# Editing a nanobody against a PTS EIIB type-3 domain-containing protein

The target, a PTS EIIB type-3 domain-containing protein from Bacillota: MLNIVLLCQFGASTGMLAERIKTAAAKRGEEAIVNAYSFSRIRDVIDGADVILLGPQIRFQKAALEKEYADKGVPFTVIDTQAYGMLNGDRIYSDAKARIEEYNKG

The starting nanobody, numbered sequentially along its chain: QVQLVESGGGLVQAGGSLRLSCAASGSISIIIYSGWYRQAPGKQRELVATILLGGFTEYADSVKGRFTISRDNAKNTVYLQMNSLKPEDTAVYYCRHINLEGSDVYDYWGQGTQVTVSS

Co-folded model of the target and the binder:
Amino acid sequence: MLNIVLLCQFGASTGMLAERIKTAAAKRGEEAIVNAYSFSRIRDVIDGADVILLGPQIRFQKAALEKEYADKGVPFTVIDTQAYGMLNGDRIYSDAKARIEEYNKG
Amino acid sequence: QVQLVESGGGLVQAGGSLRLSCAASGSISIIIYSGWYRQAPGKQRELVATILLGGFTEYADSVKGRFTISRDNAKNTVYLQMNSLKPEDTAVYYCRHINLEGSDVYDYWGQGTQVTVSS
């Protein structure tokens, strides 16, 4: 069961997205924990995450966050901007899994 | 290059209404995210309402049921209809677009428009 953490400036849009991602996992016969948080909560929520998804509105934070939390062993990725705009939970779930796989190979 | 210009602000009595406009000019690009933000004196800028490319909208709890975000794609304009205004809504209101231009993602902000709600 994957633990997917979404971060953005506030949770309203990402809460709706979290439900779309959970639905995408369920359609594949999979279970995922998907929760959305304010970017400021990262220290509280990064432990136990399999991947951190960043909303495009905070995309410039990726490099600094990767450096600050390098020792946590958690991959970061920015949600595809067009997929975010369409709340495309299927694309975002697939991208999250691909990012985890890429990270584990490296 | 895109420029965002807000309009429609002003002074209004509590209980009144205003409609803010955010007109985008310049090169055509795909607007993925539009947001209205506000900043009251001495406070941090806060998100008020969003509309996404797919038409999905979300609102801050403090404005739900009173404010409505909408867009007119033909005019490249995003609106914020503000009803039942309260003195607590007094702020400078800014619009933000996140656009896709080819494969690149750009942020644009307007200069802001003042909304003052008197009791």
């Amino acid at each position: 069961m994957l633990n997917i953490v979404l971060l953005c400036q506030f949770g309203a849009s990402t809460g709706m997205l979290a439900e779309r991602i959970k639905t995408a996992a369920a359609k594949r016969g999979e279970e995922a924990i998907v929760n959305a948080y304010s970017f400021s909560r990262i220290r509280d929520v990064i432990d136990g995450a399999d991947v951190i998804l960043l909303g495009p509105q905070i995309r410039f934070q990726k490099a600094a966050l990767e450096k600050e939390y390098a020792d946590k062993g958690v991959p970061f990725t920015v949600i595809d901007t067009q997929a975010y705009g369409m709340l495309n939970g299927d694309r975002i779930y697939s991208d999250a899994k691909a990012r985890i796989e890429e990270y584990n190979k490296g | 290059q895109v420029q965002l210009v807000e309009s429609g602000g002003g002074l209004v009595q509590a209980g009144g209404s205003l409609r803010l406009s955010c007109a985008a000019s310049g090169s055509i690009s795909i607007i993925i995210y539009s947001g209205w933000y506000r900043q009251a004196p001495g406070k941090q800028r806060e998100l008020v309402a969003t509309i996404l490319l797919g038409g999905f909208t979300e609102y801050a709890d403090s404005v739900k049921g009173r404010f409505t975000i909408s867009r007119d794609n033909a005019k490249n304009t995003v609106y914020l209809q503000m009803n039942s205004l309260k003195p607590e809504d007094t702020a400078v209101y800014y619009c933000r677009h996140i656009n896709l231009e080819g494969s690149d993602v750009y942020d644009y902000w307007g200069q802001g428009t003042q909304v003052t709600v008197s009791s």

All structures and outcomes here are computed predictions, not measurements.

## Trial 1: E58->Q + R96->H

With E58->Q + R96->H, the binder is predicted to bind about as well as before, so the starting design remains the running best. In CDR2, Q58 still lies against target S13 and M16, but loses the glutamate's contact with target A12 and its hydrogen bond to the S13 backbone. In CDR3, R96 hydrogen-bonds to target Q9 and the Q57 backbone, whereas the shorter histidine makes no lasting contact. New packing elsewhere, of binder Y37 on target F10 and binder I98 on target P56, may compensate.

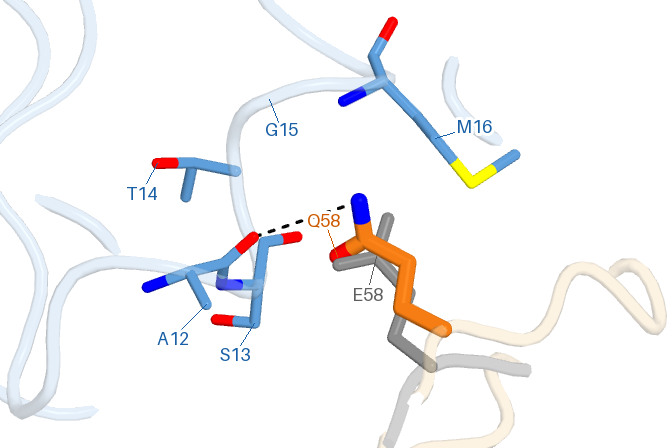
E58->Q beside target A12, S13 and M16, with the old side chain gray, the new one orange and target residues blue. Throughout, dashed lines are the polar contacts of just the one model drawn; the text follows the consensus of the predictions, so the two can differ.

## Trial 2: L52->I + G54->A

For the L52->I + G54->A variant, predicted binding improves, and both CDR2 edits are carried forward. Isoleucine rests on target G85 and L87 just as leucine does. A54 keeps the backbone-to-backbone hydrogen bond with target G85, and its methyl group adds contact with target M86 and L87. Filling that small hydrophobic space is a plausible benefit, though the edits are not separated here. Elsewhere, binder L100 reaches target Q82, while binder F56 leaves target R20 and binder E58 loses its bond to the target S13 backbone.

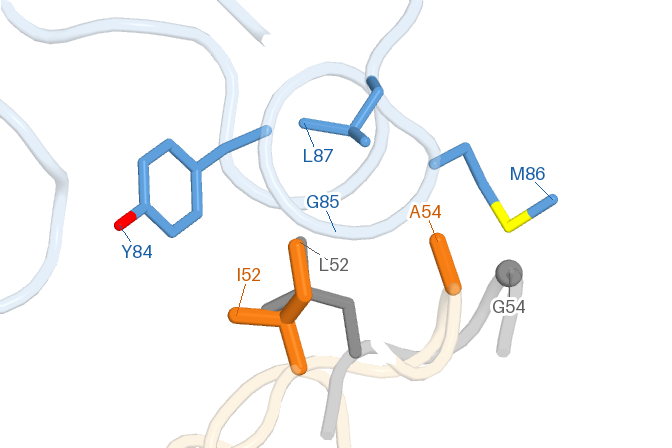
L52->I + G54->A beside target Y84, G85, M86 and L87.

## Trial 3: I32->H + F56->I + I98->Q

The modelled interface for I32->H + F56->I + I98->Q is far worse than that of the running best, and the binder cannot be placed reliably. Beforehand, I32 in CDR1 meets target T81, F56 in CDR2 covers target M16 and L87, and I98 in CDR3 leans on target Q57. Making two of these side chains polar and shrinking the third may weaken packing in all three loops at once.

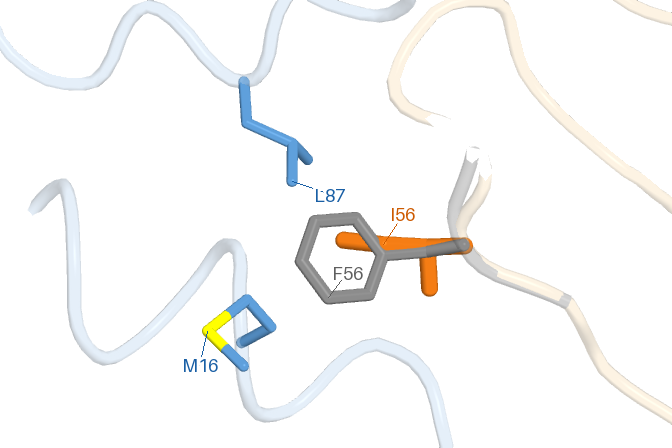
F56->I, overlaid on the earlier pose, beside target M16 and L87.

## Trial 4: R96->T + V105->F

The R96->T + V105->F variant is expected to bind much less tightly than the running best, and has no dependable modelled position. Threonine is probably too short to replace binder R96's hydrogen bond to the target Q57 backbone, while phenylalanine may crowd the spot where binder V105 meets target T81. Since histidine at 96 is tolerated in trial 1, losing arginine need not be the whole explanation.

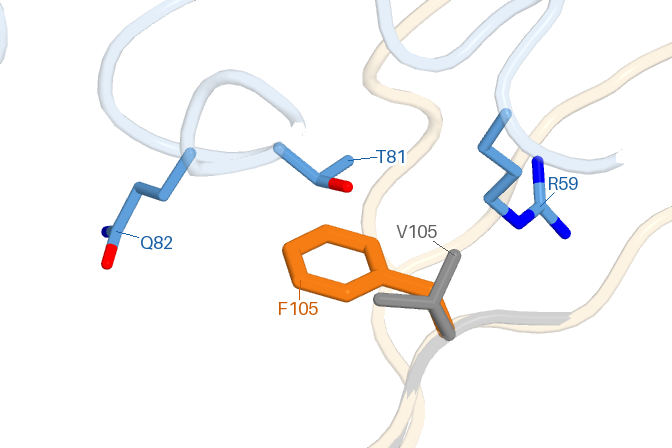
V105->F, overlaid on the earlier pose, beside target R59, T81 and Q82.

## Trial 5: Y59->N + Y106->W

As for Y59->N + Y106->W, predicted binding ends up about the same, and neither edit is kept. Binder position 59 in CDR2 only grazes target F10, and position 106 in CDR3 only grazes target R59, both before and after. Such peripheral positions seem to accept quite different side chains. Binder E58 regains its hydrogen bond to the target S13 backbone, without evident benefit.

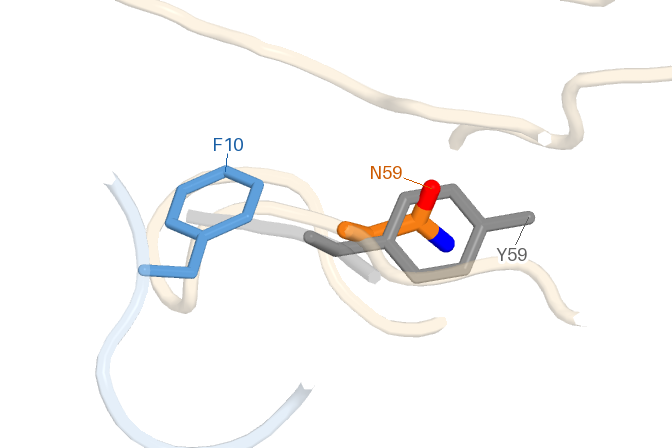
Y59->N beside target F10.

## Trial 6: I52->M + A54->Y

For the I52->M + A54->Y variant, predicted binding deteriorates sharply, and no convincing complex emerges. In the running best, binder I52 and A54 fit against target G85, M86 and L87, with A54 close enough for a backbone hydrogen bond. A tyrosine ring may not fit without breaking that bond, and flexible methionine may support the loop less well than isoleucine.

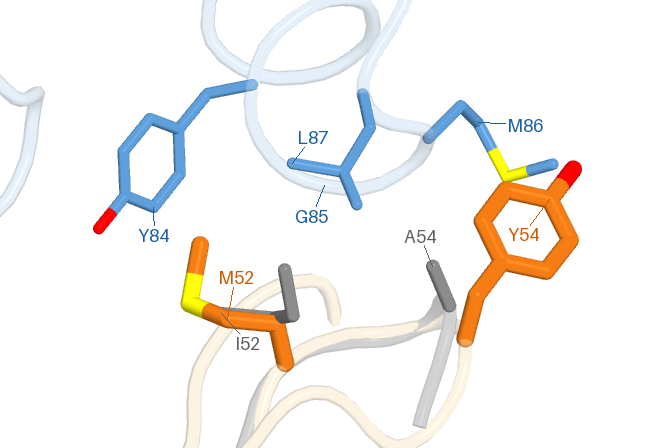
I52->M + A54->Y, overlaid on the earlier pose, beside target Y84, G85, M86 and L87.

## Trial 7: I52->Q + A54->W

The computed interface for I52->Q + A54->W is far poorer than that of the running best, again with no trustworthy placement. Glutamine brings a polar amide to where binder I52 meets target G85 and L87, and tryptophan is even bulkier than tyrosine. Together with trial 6, this suggests little room at binder position 54, although both trials also change 52.

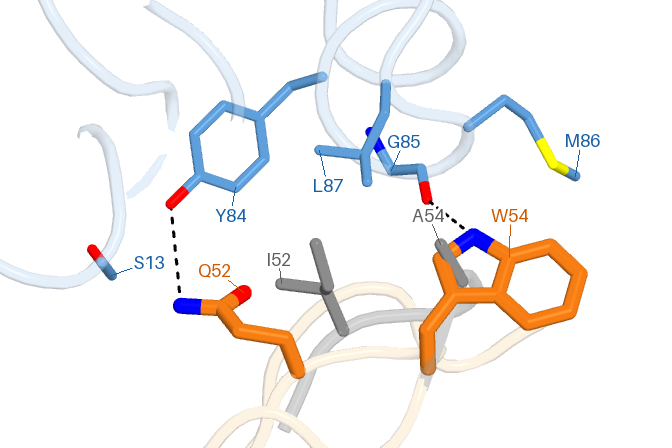
I52->Q + A54->W beside target S13, Y84, G85, M86 and L87.

## Trial 8: F56->Y + Y106->F

The F56->Y + Y106->F variant is predicted to bind about as tightly as the running best, which stays in place. Binder Y56 covers target M16 and L87 as phenylalanine does, so the extra hydroxyl appears to matter little. Binder position 106 still only brushes target R59. Binder E58 loses its packing against target S13 at no apparent cost.

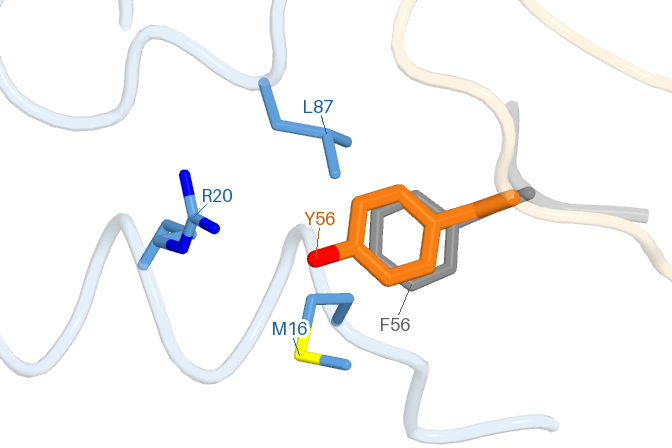
F56->Y beside target M16, R20 and L87.

## Trial 9: R96->V + D107->W

With R96->V + D107->W, the binder ends up far worse in predicted binding, and its position becomes uncertain. Valine cannot supply binder R96's side-chain hydrogen bond to target Q57. Tryptophan removes the salt bridge between binder D107 and target R59 and adds considerable bulk. Losing both polar links from CDR3 is a reasonable explanation, but their shares are unknown.

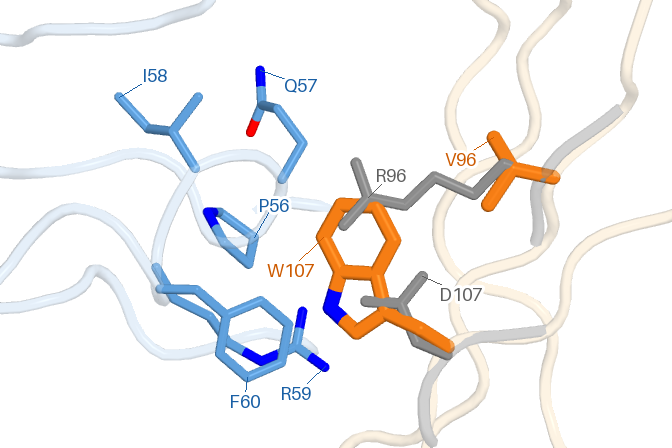
R96->V + D107->W, overlaid on the earlier pose, beside target Q57, R59 and F60.

## Trial 10: F56->L + N99->V

For the F56->L + N99->V variant, binding probably improves in the model, and it becomes the running best. Binder L56 keeps the contact with target L87 but meets target S13 in place of M16. A smaller hydrophobic side chain may let CDR2 settle more comfortably. Position 99 in CDR3 has no stable target contact as either residue, so any contribution from valine is presumably indirect.

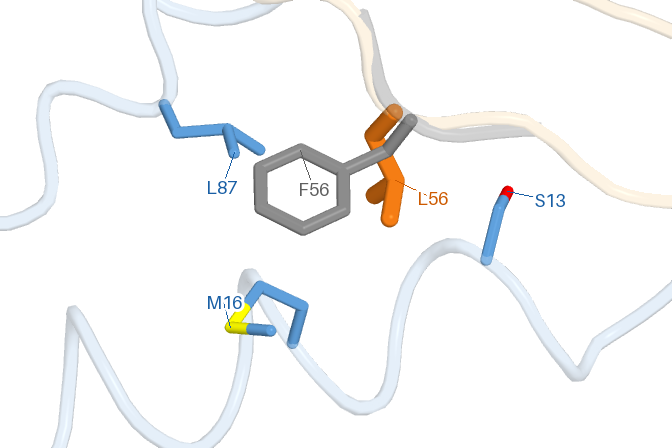
F56->L beside target S13, M16 and L87.

## Trial 11: I30->S + S103->G

The predicted interface for I30->S + S103->G is worse than that of the running best. Neither position 30 in CDR1 nor 103 in CDR3 touches the target consistently, before or after, so contacts do not explain the result. Smaller side chains might leave the loops more flexible.

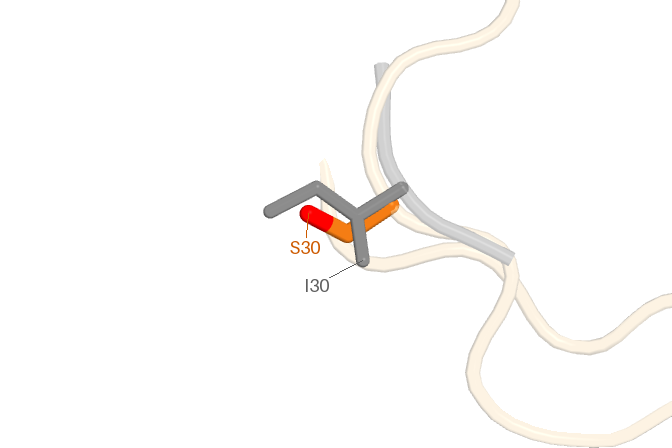
I30->S, with no target residue near enough to be drawn.

## Trial 12: E58->F + D107->N

The E58->F + D107->N variant is expected to bind far more weakly than the running best, and finds no reliable placement. In the running best, binder E58 lies against target F10 and S13 and hydrogen-bonds to the A12 and S13 backbone and to S13 itself. Backbone amides at the start of a helix suit a carboxylate, and phenylalanine cannot make these bonds. Asparagine meanwhile removes the charge that pairs binder position 107 with target R59. Either loss could matter.

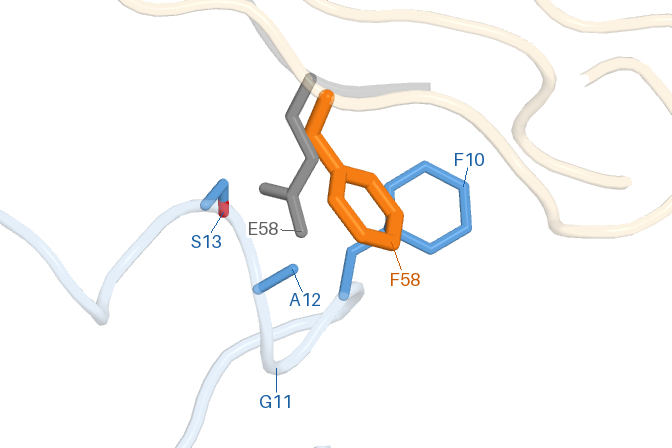
E58->F beside target F10, G11, A12 and S13.

## Trial 13: A54->G + L56->F

As for A54->G + L56->F, predicted binding ends up much worse. Both positions return to their starting residues. Binder G54 keeps the backbone bond to target G85 but loses the methyl contact with target M86 and L87, while binder F56 keeps L87 and trades target S13 for M16. The backbone bond alone seems insufficient, which supports the value of close side-chain fit here.

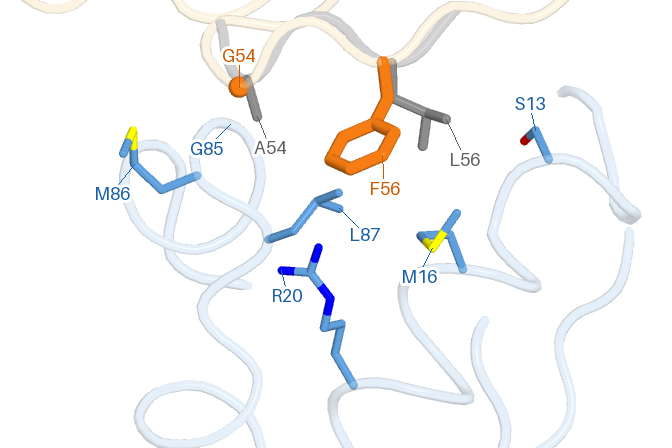
A54->G + L56->F beside target S13, M16, G85, M86 and L87.

## Trial 14: I52->L + A54->G + L56->F

For the I52->L + A54->G + L56->F variant, predicted binding deteriorates, though less than in trial 13. Binder L52 touches target Y84, G85 and L87 just as I52 does. Binder G54 again lacks the methyl contact, and binder F56 lies on target M16, R20 and L87. Only position 52 separates these two trials, so leucine appears to suit G54 and F56 better. Isoleucine is therefore not an advantage in every setting.

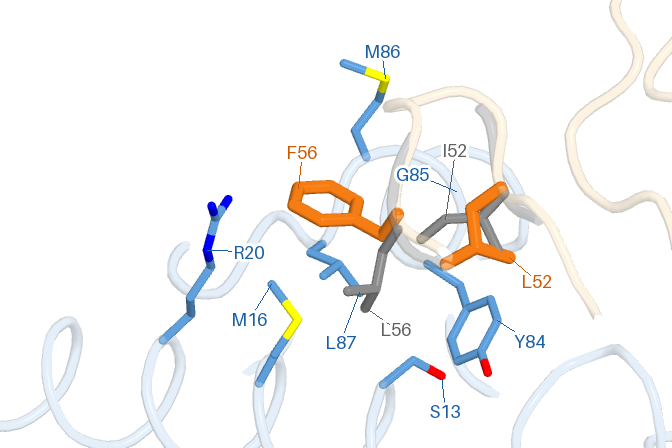
I52->L + L56->F beside target M16, R20, Y84, G85 and L87.

## Trial 15: R96->F + I98->W

The modelled interface for R96->F + I98->W falls far below that of the running best, with no credible arrangement of the partners. Binder R96 and I98 both lie against target Q57. Removing the arginine relieves a nearby like charge, target R59, but also removes the hydrogen bond to the Q57 backbone. Two aromatic rings may be too bulky for this polar patch.

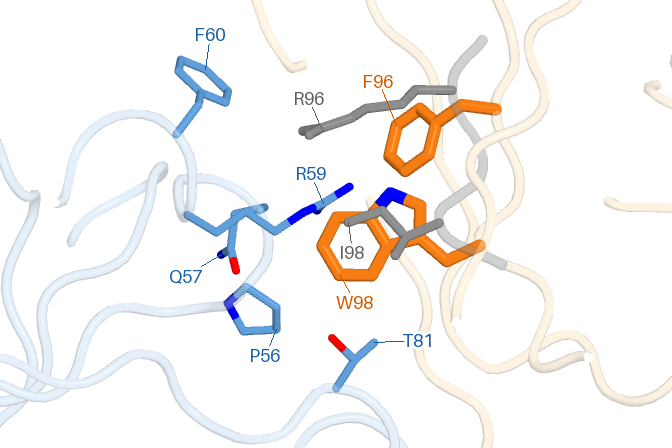
R96->F + I98->W beside target P56, Q57, R59 and F60.

## Trial 16: Y33->G + L56->R + Y106->F

The Y33->G + L56->R + Y106->F variant is predicted to bind much less tightly than the running best, and sits differently on the target. In CDR1, Y33 rests on target Q57, whereas G33 only skims target G85 and M86. Binder position 56 leaves target S13 and L87 and, as arginine, just reaches target T81 and Q82. Binder F106 loses the faint contact with target R59. Since F106 is tolerated in trial 8, the likelier causes are the lost ring at 33 and the charge at 56.

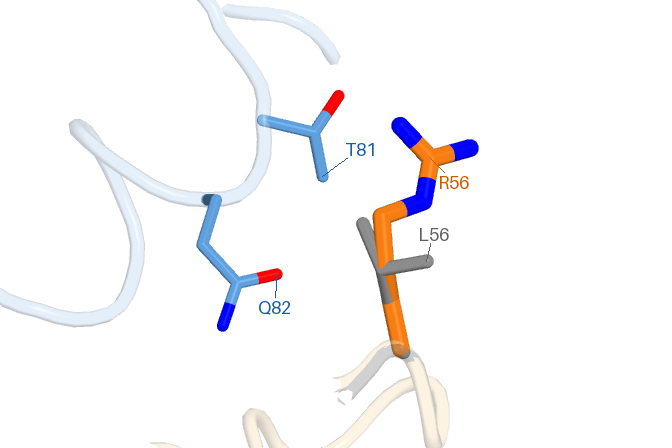
L56->R beside target T81 and Q82, with the old binder overlaid on the new pose.

## Trial 17: I32->T + V105->I

With I32->T + V105->I, the binder ends up worse in predicted binding. Both binder positions still touch target T81, and I105 also reaches target R59, so lost contacts do not account for the decline. Threonine offers less hydrophobic surface and isoleucine needs more room, either of which might spoil the fit around target T81.

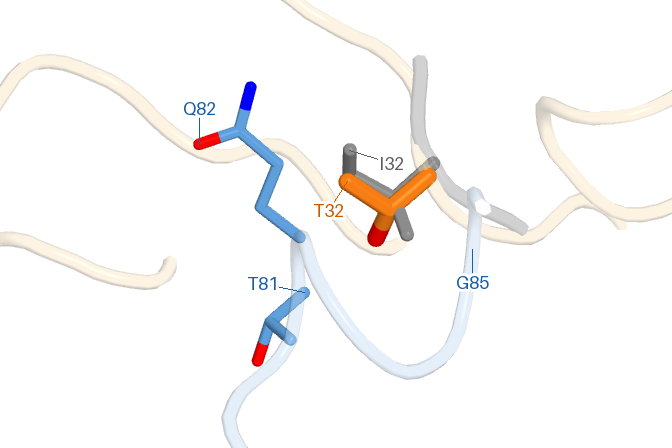
I32->T beside target T81, Q82 and G85.

## Trial 18: S34->T + L53->V + Y59->D

For the S34->T + L53->V + Y59->D variant, predicted binding improves, and all three edits are kept. Position 34 in CDR1 has no persistent target contact either way. In CDR2, V53 stays on target G85 but gives up leucine's contact with target M86, and D59 grazes target F10 as tyrosine does. These contacts do not explain the gain. The β-branched threonine and valine might steady the binder's own structure, but no edit is isolated.

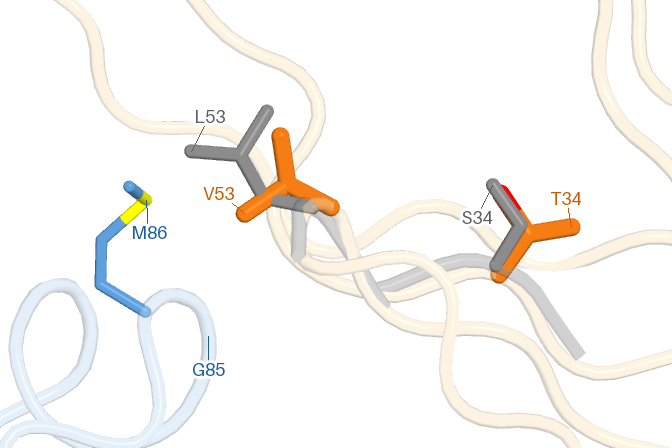
S34->T + L53->V beside target G85 and M86.

## The final design

The best design overall comes from trial 18: QVQLVESGGGLVQAGGSLRLSCAASGSISIIIYTGWYRQAPGKQRELVATIIVAGLTEDADSVKGRFTISRDNAKNTVYLQMNSLKPEDTAVYYCRHIVLEGSDVYDYWGQGTQVTVSS

It carries S34->T + L52->I + L53->V + G54->A + F56->L + Y59->D + N99->V. Its predicted binding is far better than that of the start, although the modelled interface is only moderately confident.

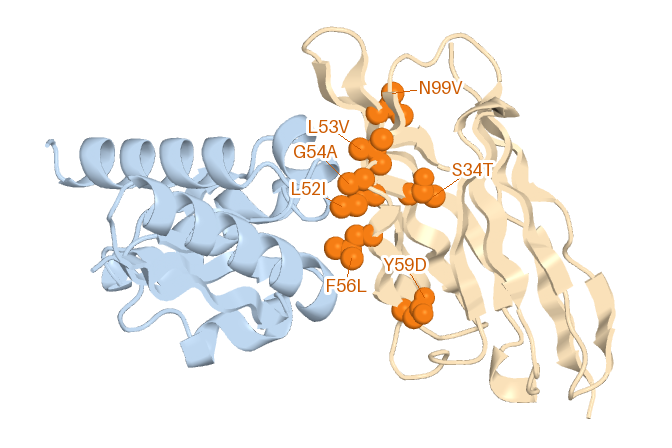
The final complex, with the target pale blue, the binder pale orange and side chains that differ from the start as orange spheres.

## What this target wants from a binder

The predictions favor compact hydrophobic side chains in CDR2. Binder I52, V53 and A54 cover the target from Y84 to L87, with alanine offering both a backbone bond to G85 and a small packing group. Binder L56 ends up against target S13 and M16, though phenylalanine and tyrosine also fit there.

The favored designs keep glutamate at binder 58 for target A12 and S13, aspartate at 107 for target R59, and arginine at 96 for target Q57, although Q58 with H96 is tolerated early on. Binder Y33 and I98 also lie on target Q57, I32 and V105 on target T81, and L100 on target Q82. The framework helps too, with binder Y37 hydrogen-bonding to target Q9 and binder L47 resting on target F10. Binder positions 59 and 106 appear permissive.

Because the edits come in groups, the warnings are tentative. The predictions disfavor variants with glycine at binder 54, large rings at 54, 58, 96, 98 or 105, polar replacements at 32, 52 or 98, arginine at 56, or no negative charge at 107. They favor modest changes that preserve the close packing and the polar anchors.